# Side chains at a nanobody–phosphatase interface

The target was a TIGR01244 family phosphatase from Rhodobacterales.

Target sequence: MPMQVHKVTEKFTISGQISASDVPLIKASGFKTIMCNRPDGEEFGQPTAAIIKKAAEDHEMKFFYLPLGRSAITNELLEGFRDVVNGDHGSVFAYCRSGSRCGMLWNASQN

Starting nanobody, numbered sequentially along the chain: EVQLVESGGGVVQPGGSLRLSCVASRISVSFLETAWYRQTPGNQRDWLATIDIFGKTKYADSVKGRFTVSRDNAKNTVYLQMNSLRPEDTALYYCRDDFWGYWGQGTLVTVSS

Modelled complex:
């Protein structure tokens, strides 16, 4: 089944949690980079960032782990986020549990 | 940080309709999981409806078929359309951002003859 996505810009798309098996579809859709904004260990059975990273790299995609938990968005996280979305990383596919944290980070990055 | 403000409450007859508004500031509603709740005096807040960032909606059984949640990104607003109102729908209505969990002051709906 196709995963649900929210296209924020032509080069930045957000989603809820993905699996390793979703990665070939993300590649085929033209994305060069996957970014994880979800901390490992939030729920039982959650795919680790490492498993998704492996799948991304197996498909010649870059992977960045920039998790946002319930704490405030730090300047370090925000600058890392900007480096990924504004850098030479092609189209970026970001995910967390629901996609909302990805959107909040993007919104904060625009200030 | 994120602020949601409810409006549109009022007094309405049984069987009537109202549309509540939930206006966001400092963030697009398209990035929010927005939920509507209601509360009567002395009781806990009851969940009514949610719209997620993809536009998918869910409803509590008590309001399914009568209430509709929707989103207008241009006005940065989430709506709760309430139809076929009953006296037991009388309550203070809240919208809420599900991730950070902020509550507003609410908007009062009174359903009375």
């Amino acid at each position: 089944m196709p995963m649900q996505v929210h296209k924020v810009t032509e080069k930045f798309t957000i989603s809820g949690q993905i699996s390793a098996s979703d990665v070939p579809l993300i590649k085929a859709s033209g994305f060069k980079t996957i970014m994880c904004n979800r901390p490992d260990g939030e729920e039982f059975g959650q795919p680790t960032a490492a498993i998704i990273k492996k799948a991304a790299e197996d498909h010649e995609m870059k992977f960045f782990y920039l998790p946002l938990g319930r704490s405030a968005i730090t300047n370090e996280l925000l600058e890392g986020f900007r480096d990924v979305v504004n850098g030479d990383h092609g189209s970026v596919f970001a995910y967390c549990r629901s996609g909302s944290r990805c959107g909040m980070l993007w919104n904060a990055s625009q200030n | 940080e994120v602020q949601l403000v409810e409006s549109g409450g009022g007094v309405v007859q049984p069987g009537g309709s109202l549309r509540l508004s939930c206006v966001a500031s400092r963030i697009s509603v398209s990035f929010l999981e927005t939920a509507w709740y209601r509360q009567t005096p002395g009781n806990q807040r009851d969940w009514l409806a949610t719209i997620d960032i993809f536009g998918k909606t869910k409803y509590a059984d008590s309001v399914k078929g009568r209430f509709t949640v929707s989103r207008d990104n241009a006005k940065n607003t989430v709506y709760l359309q309430m139809n076929s109102l009953r006296p037991e729908d009388t309550a203070l209505y809240y919208c809420r951002d599900d991730f950070w969990g902020y509550w507003g002051q609410g908007t009062l709906v009174t359903v009375s003859s």

Every structure and effect on binding described here was computed rather than measured.

## CDR1 and CDR2 along the target's strands

The first candidate was F31N/F54L. The binder's Phe31 lay among target residues His6, Val8, Ile14, Gly103 and Trp106, with a backbone hydrogen bond to Ser100, while its Phe54 covered target Gln4, Val5, His6 and Ser15. The swaps were predicted to destabilize the complex greatly. No reliable pose emerged, so the loss of aromatic surface was only a plausible cause, and the starting design remained the parent sequence.

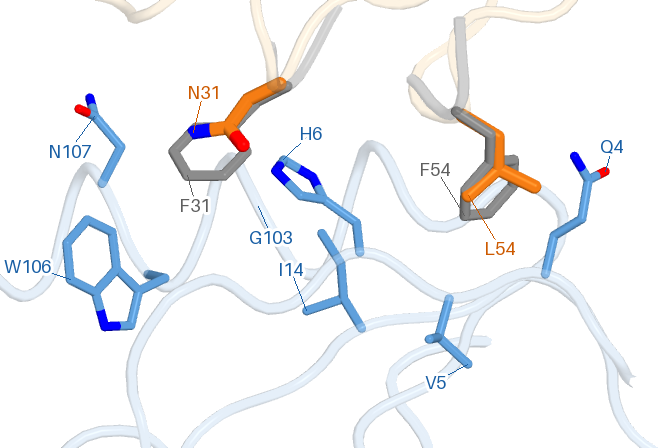
F31N/F54L overlaid on the parent's pose, with old side chains gray, new ones orange, and target Gln4, His6, Ile14 and Trp106 among the residues in blue. The close-ups each come from a single predicted structure, whose polar contacts are dashed; the text counts only contacts that most of the models share.

S30E/K56S changed binder residues that only grazed the target, Ser30 at His6 and Lys56 at Gln4. This pair was predicted to boost binding and entered the parent sequence. Glu30 now formed a hydrogen bond to target His6, and Ser56 to target Gln4. Either bond may have helped by giving a polar target side chain a well-placed partner.

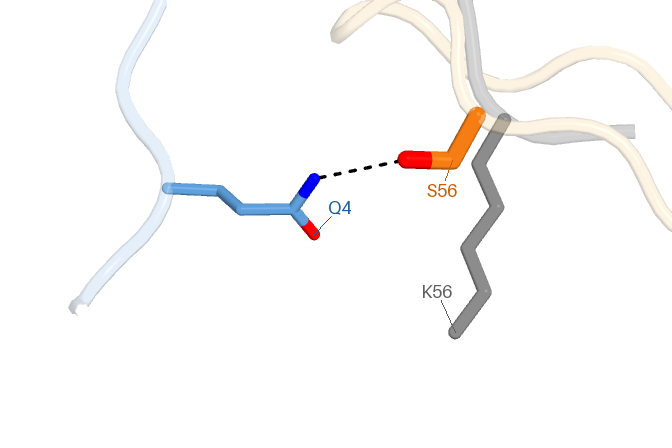
K56S beside target Gln4.

F31Y/F54S altered the binder's Phe31, between the target's strands and its Gly103–Asn107 helical stretch, and Phe54, over target Gln4 to His6 and Ser15. Predicted binding diminished sharply. Tyr31 kept most of the old contacts, but Ser54 reached only Gln4. The missing ring at 54 seemed the likelier cause, although burying tyrosine's hydroxyl could also have been costly.

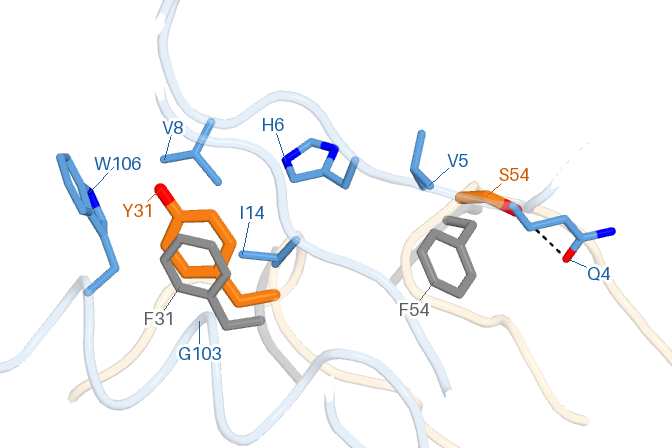
F31Y/F54S with target Gln4, His6, Val8, Ile14 and Trp106.

In S28E/I53L, the outgoing Ser28 had brushed target Asn107, and Ile53 had rested against target Ile14, Gly99 and Ser100. A large destabilization of the complex was predicted. Glu28 found no lasting partner, and Leu53 retained Gly99 and Ser100. Leucine branches farther from the backbone than isoleucine and may have fitted this loop poorly, but the new charge at 28 could also have been responsible.

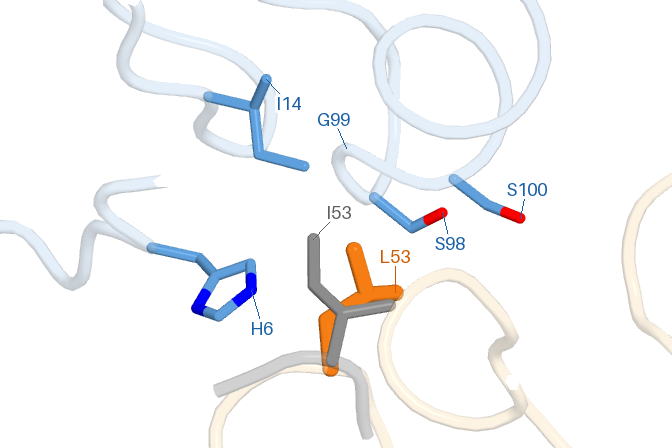
I53L near target Ile14, Gly99 and Ser100.

F31D/S56T replaced the ring lodged between target Ile14 and Trp106, along with the serine bonded to target Gln4. The candidate was predicted to diminish binding severely and could not be placed with confidence. Threonine preserves a hydroxyl, so suspicion fell on Asp31, whose charge would be expensive to bury in a largely nonpolar pocket.

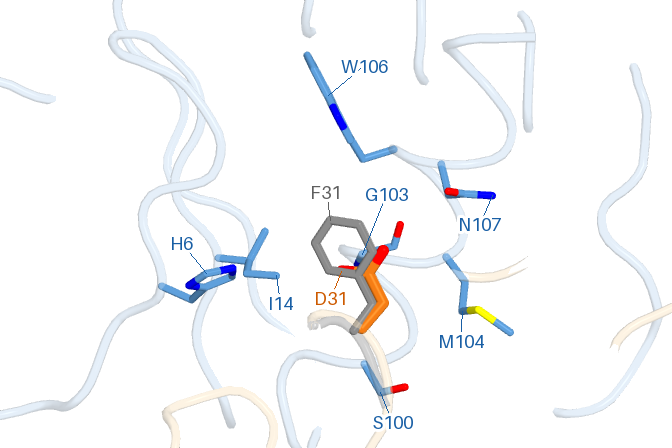
F31D overlaid on the parent's pose, among target His6, Ile14, Gly103 and Trp106.

## The target's helix and the loop before it

R26K/L32F involved the binder's Arg26, which had a backbone hydrogen bond to target Asn107, and Leu32, which skimmed target Ser100. Together the swaps were predicted to destabilize the complex. Phe32 reached target Met104, but Lys26 disengaged, binder Ile27 lost Met104, and binder Phe99 lost target Arg70. The bulkier ring may have gained its contact by displacing its neighbors.

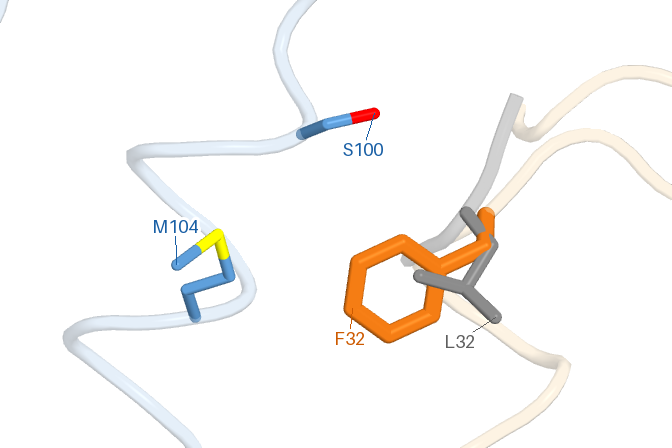
L32F next to target Ser100 and Met104.

I53V/F54H changed adjacent CDR2 residues, Ile53 against target Ile14, Gly99 and Ser100, and Phe54 against target Gln4 to His6 and Ser15. Binding was predicted to diminish greatly. Val53 lost Ile14, while His54 hydrogen-bonded to the backbone of target Ser98. Neither His54 nor binder Phe31 now pressed against target His6, suggesting that a smaller, more polar ring supported this cluster poorly.

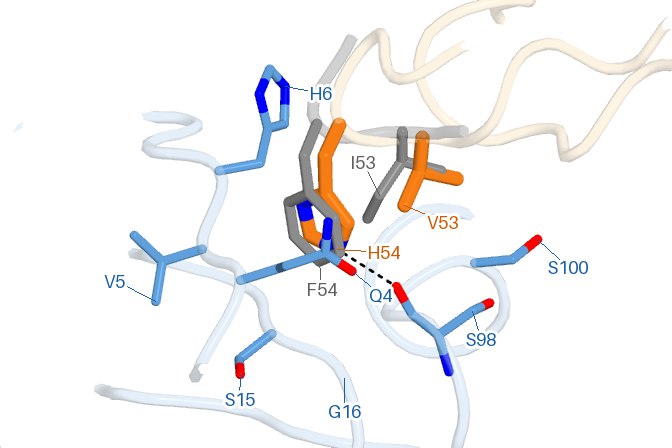
I53V/F54H with target Gln4, His6, Ser15, Ser98 and Ser100.

Before S28P/G101R, the binder's Ser28 lightly touched target Asn107, and its Gly101 had no consistent partner. The combination was predicted to stabilize the complex and was carried forward. Pro28 settled against Asn107, perhaps also stiffening CDR1. In CDR3, Asp98 gained a salt bridge to target Arg97 and Phe99 reached target Met104, although Trp100 left target Leu68. The binder's new Arg101 sat near target Arg70, a pairing of like charges that did not itself explain the gain.

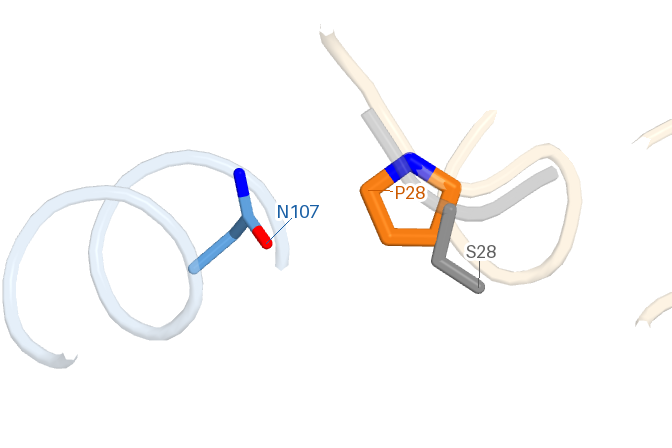
S28P beside target Asn107.

F31Q/D98N put amides in place of the ring beside target Ile14 and Trp106 and the carboxylate paired with target Arg97. It was predicted to destabilize the complex severely, and no dependable pose was found. Glutamine lacks a broad nonpolar face and asparagine cannot form a salt bridge, so both swaps may have contributed.

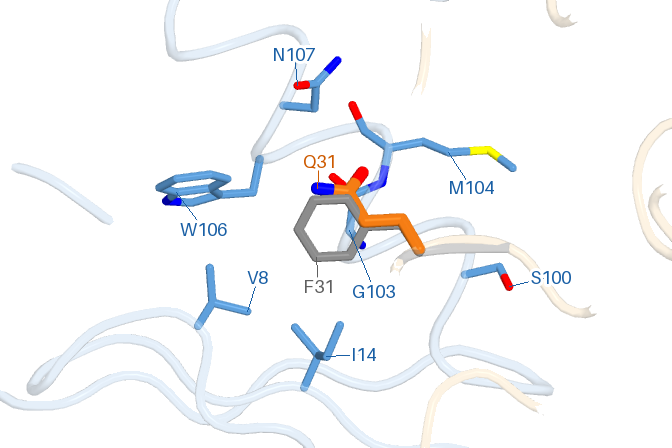
F31Q overlaid on the parent's pose, near target Val8, Ile14, Gly103 and Trp106.

L32S/F54D replaced Leu32, at the fringe of target Ser100 and Met104, and Phe54, on target Gln4 to His6 and Ser15. Here predicted binding was greatly diminished. The pose was too uncertain to read, but a short, charged aspartate was probably a poor substitute for a ring covering that patch.

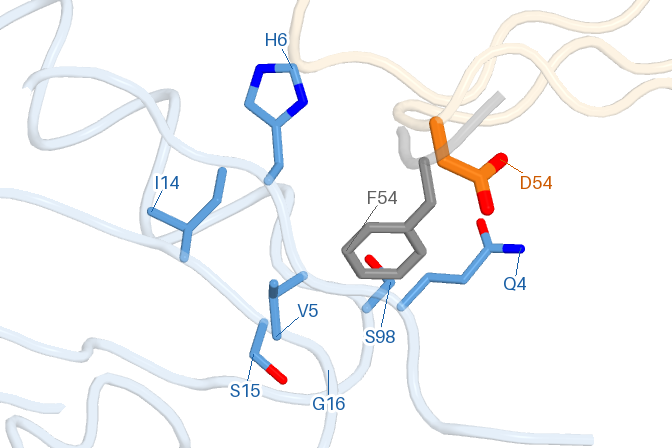
F54D with target Gln4, Val5, His6 and Ser15.

## CDR2 and CDR3 at the target's loops

I53T/F99Y introduced hydroxyls at Ile53, then touching target Ile14 and Gly99, and at Phe99, which lay against target Arg70, Arg101 and Met104. The swaps were predicted to diminish binding. Both new residues nevertheless hydrogen-bonded to the target backbone, Thr53 at Ser98 and Tyr99 at Gly69 and Arg70. Those bonds may not have repaid the cost of stripping water from the hydroxyls.

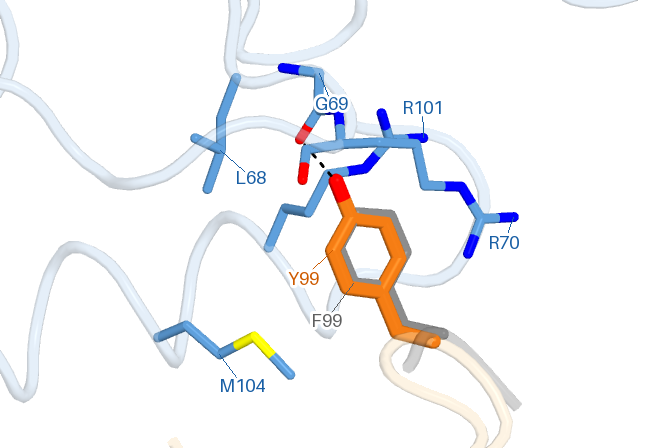
F99Y among target Gly69, Arg70, Arg101 and Met104.

I53V/D98E shortened the side chain on target Ile14 and Gly99 and lengthened the one paired with target Arg97. Predicted to stabilize the complex, this candidate became the parent sequence. Val53 sat against target Gly99 and Ser100. Glu98 made no steady contact, but binder Glu33 regained its starting salt bridge to Arg97, and binder Phe54 extended to target Ser98. A better seating of the loops may have been responsible. Valine's acceptability here also pointed to histidine as the main liability in I53V/F54H.

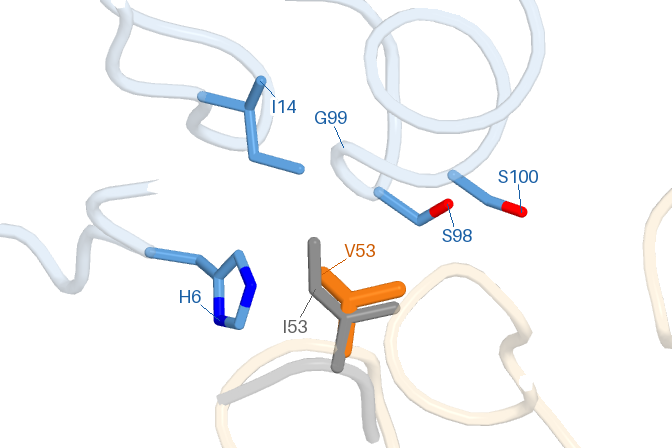
I53V near target Ile14, Ser98, Gly99 and Ser100.

D97Y/R101K changed the binder's Asp97, in marginal contact with target Ser100 and Met104, and its Arg101, near target Arg70. The prediction was a destabilized complex. Tyr97 leaned on Ser100 and Met104, and Lys101 just reached Arg70, but binder Phe99 and Trp100 both lost Met104. As with L32F, an added ring may have crowded out existing contacts.

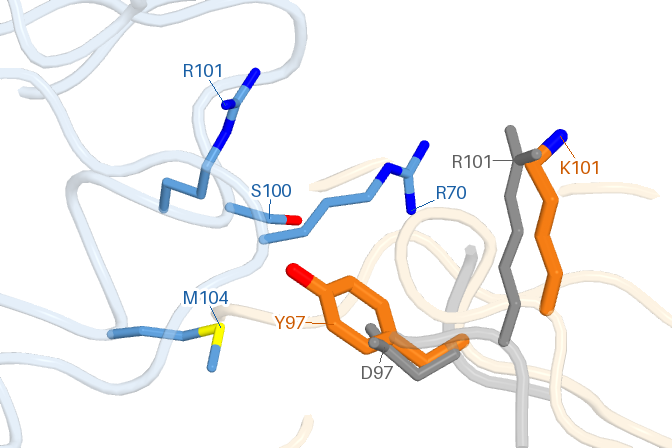
D97Y/R101K with target Arg70, Ser100, Arg101 and Met104.

## The patches around target His6 and Arg70

F54L/R101Y exchanged the ring spanning target Gln4, Val5, His6, Ser15 and Ser98, and the arginine near target Arg70. Binding was predicted to diminish. Leu54 held only Gln4 and Val5, Tyr101 scarcely met Arg70, and binder Phe99 lost target Met104. Being nonpolar was apparently not enough at 54, and any relief of charge repulsion failed to compensate.

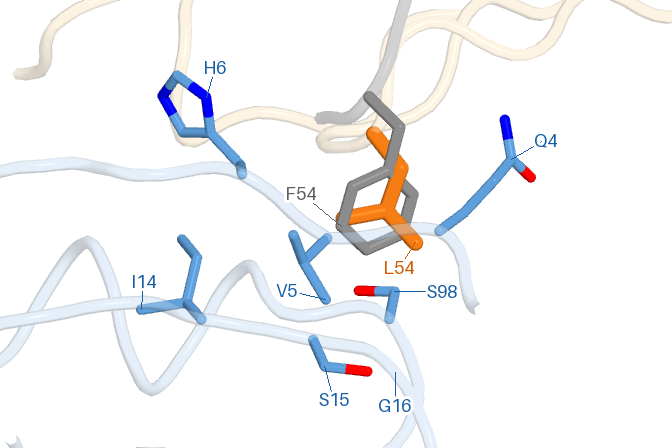
F54L beside target Gln4, Val5, His6, Ser15 and Ser98.

In D52T/F54E, the old Asp52 had just grazed target Gln4, while Phe54 had covered the patch around target His6. These swaps were predicted to destabilize the complex strongly. Thr52 had no stable partner, Glu54 kept only target Gln4 and Val5, and binder Val53 traded target Gly99 for His6. A flexible, charged chain probably could not fill the space of a flat ring.

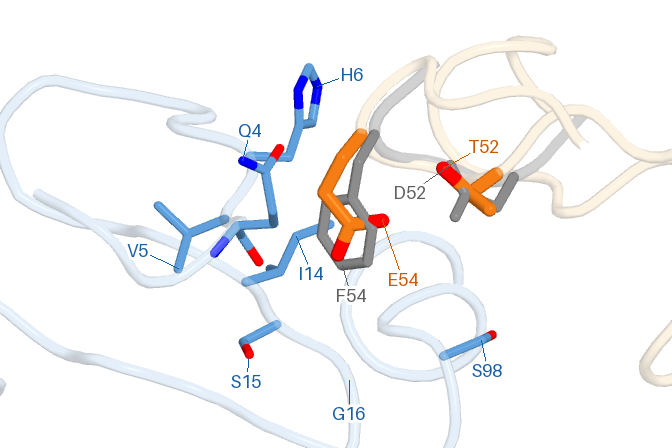
D52T/F54E with target Gln4, Val5, His6 and Ser15.

F99I/R101H altered the binder's Arg101, near target Arg70, and its Phe99, which touched target Arg70, Arg101 and Met104 and had a backbone hydrogen bond to Arg70. Predicted binding diminished steeply. Ile99 preserved that bond but otherwise lay only against target Ser100, and His101 was disengaged. The result suggested that a ring's reach and flat face mattered among these arginine and methionine side chains.

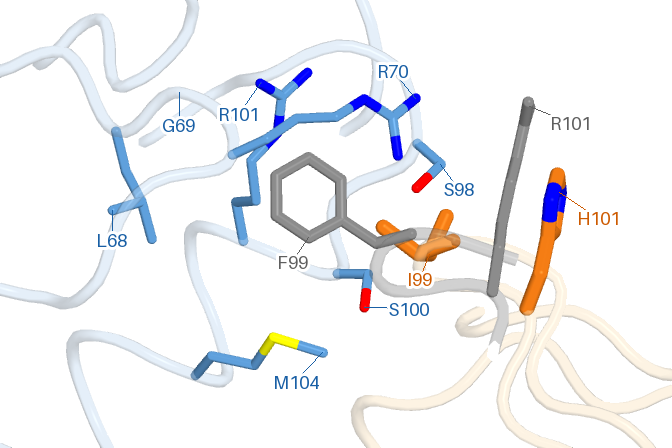
F99I/R101H near target Arg70, Ser100, Arg101 and Met104.

E30I/F54Q replaced Glu30, hydrogen-bonded to target His6, and Phe54, spread over His6 and its neighbors. The pair was predicted to destabilize the complex greatly. Ile30 still touched His6 but lost the hydrogen bond, Gln54 reached only target Gln4 and Val5, and binder Val53 left target Gly99. Both the lost bond and the reduced coverage probably played a part.

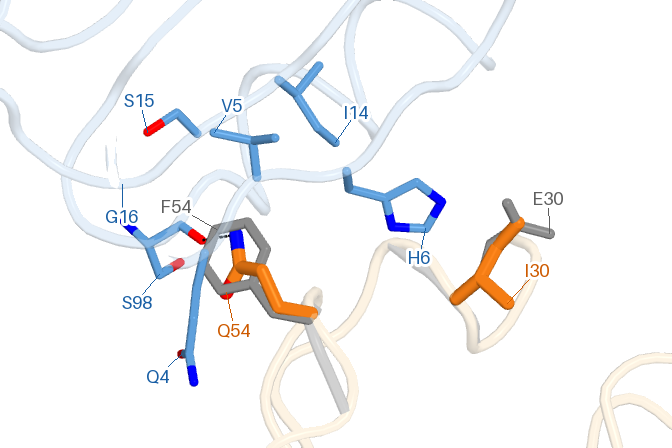
E30I/F54Q with target Gln4, Val5, His6, Ser15 and Ser98.

## The whole interface

The best design carried S28P/S30E/I53V/K56S/D98E/G101R, which together were predicted to boost binding greatly over the start.

Final nanobody: EVQLVESGGGVVQPGGSLRLSCVASRIPVEFLETAWYRQTPGNQRDWLATIDVFGSTKYADSVKGRFTVSRDNAKNTVYLQMNSLRPEDTALYYCRDEFWRYWGQGTLVTVSS

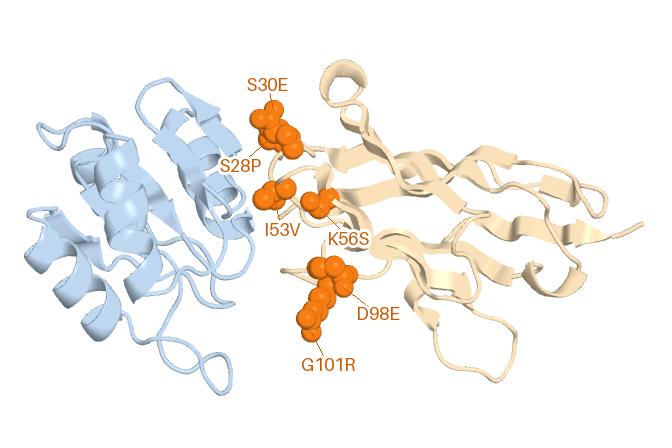
The final complex, with the target pale blue, the binder pale orange and side chains that differ from the start as orange spheres.

The predictions favored phenylalanine at binder positions 31, 54 and 99. Phe31 filled the pocket between the target's strands and helix, Phe54 covered target Gln4 to His6, Ser15 and Ser98, and Phe99, helped by Trp100, lay against target Arg70 and Met104. Position 53 suited a compact, nonpolar, beta-branched residue such as valine.

Around this core, the favored design placed Pro28 against target Asn107, hydrogen-bonding Glu30 and Ser56 at target His6 and Gln4, and acidic Glu33 opposite target Arg97. Because swaps came in pairs, their individual contributions remained uncertain, especially for binder Glu98 and Arg101. The predictions argued against trading the core rings for smaller, polar or charged side chains, against extra rings near target Met104, and against assuming that a new hydrogen bond would make up for lost nonpolar contact.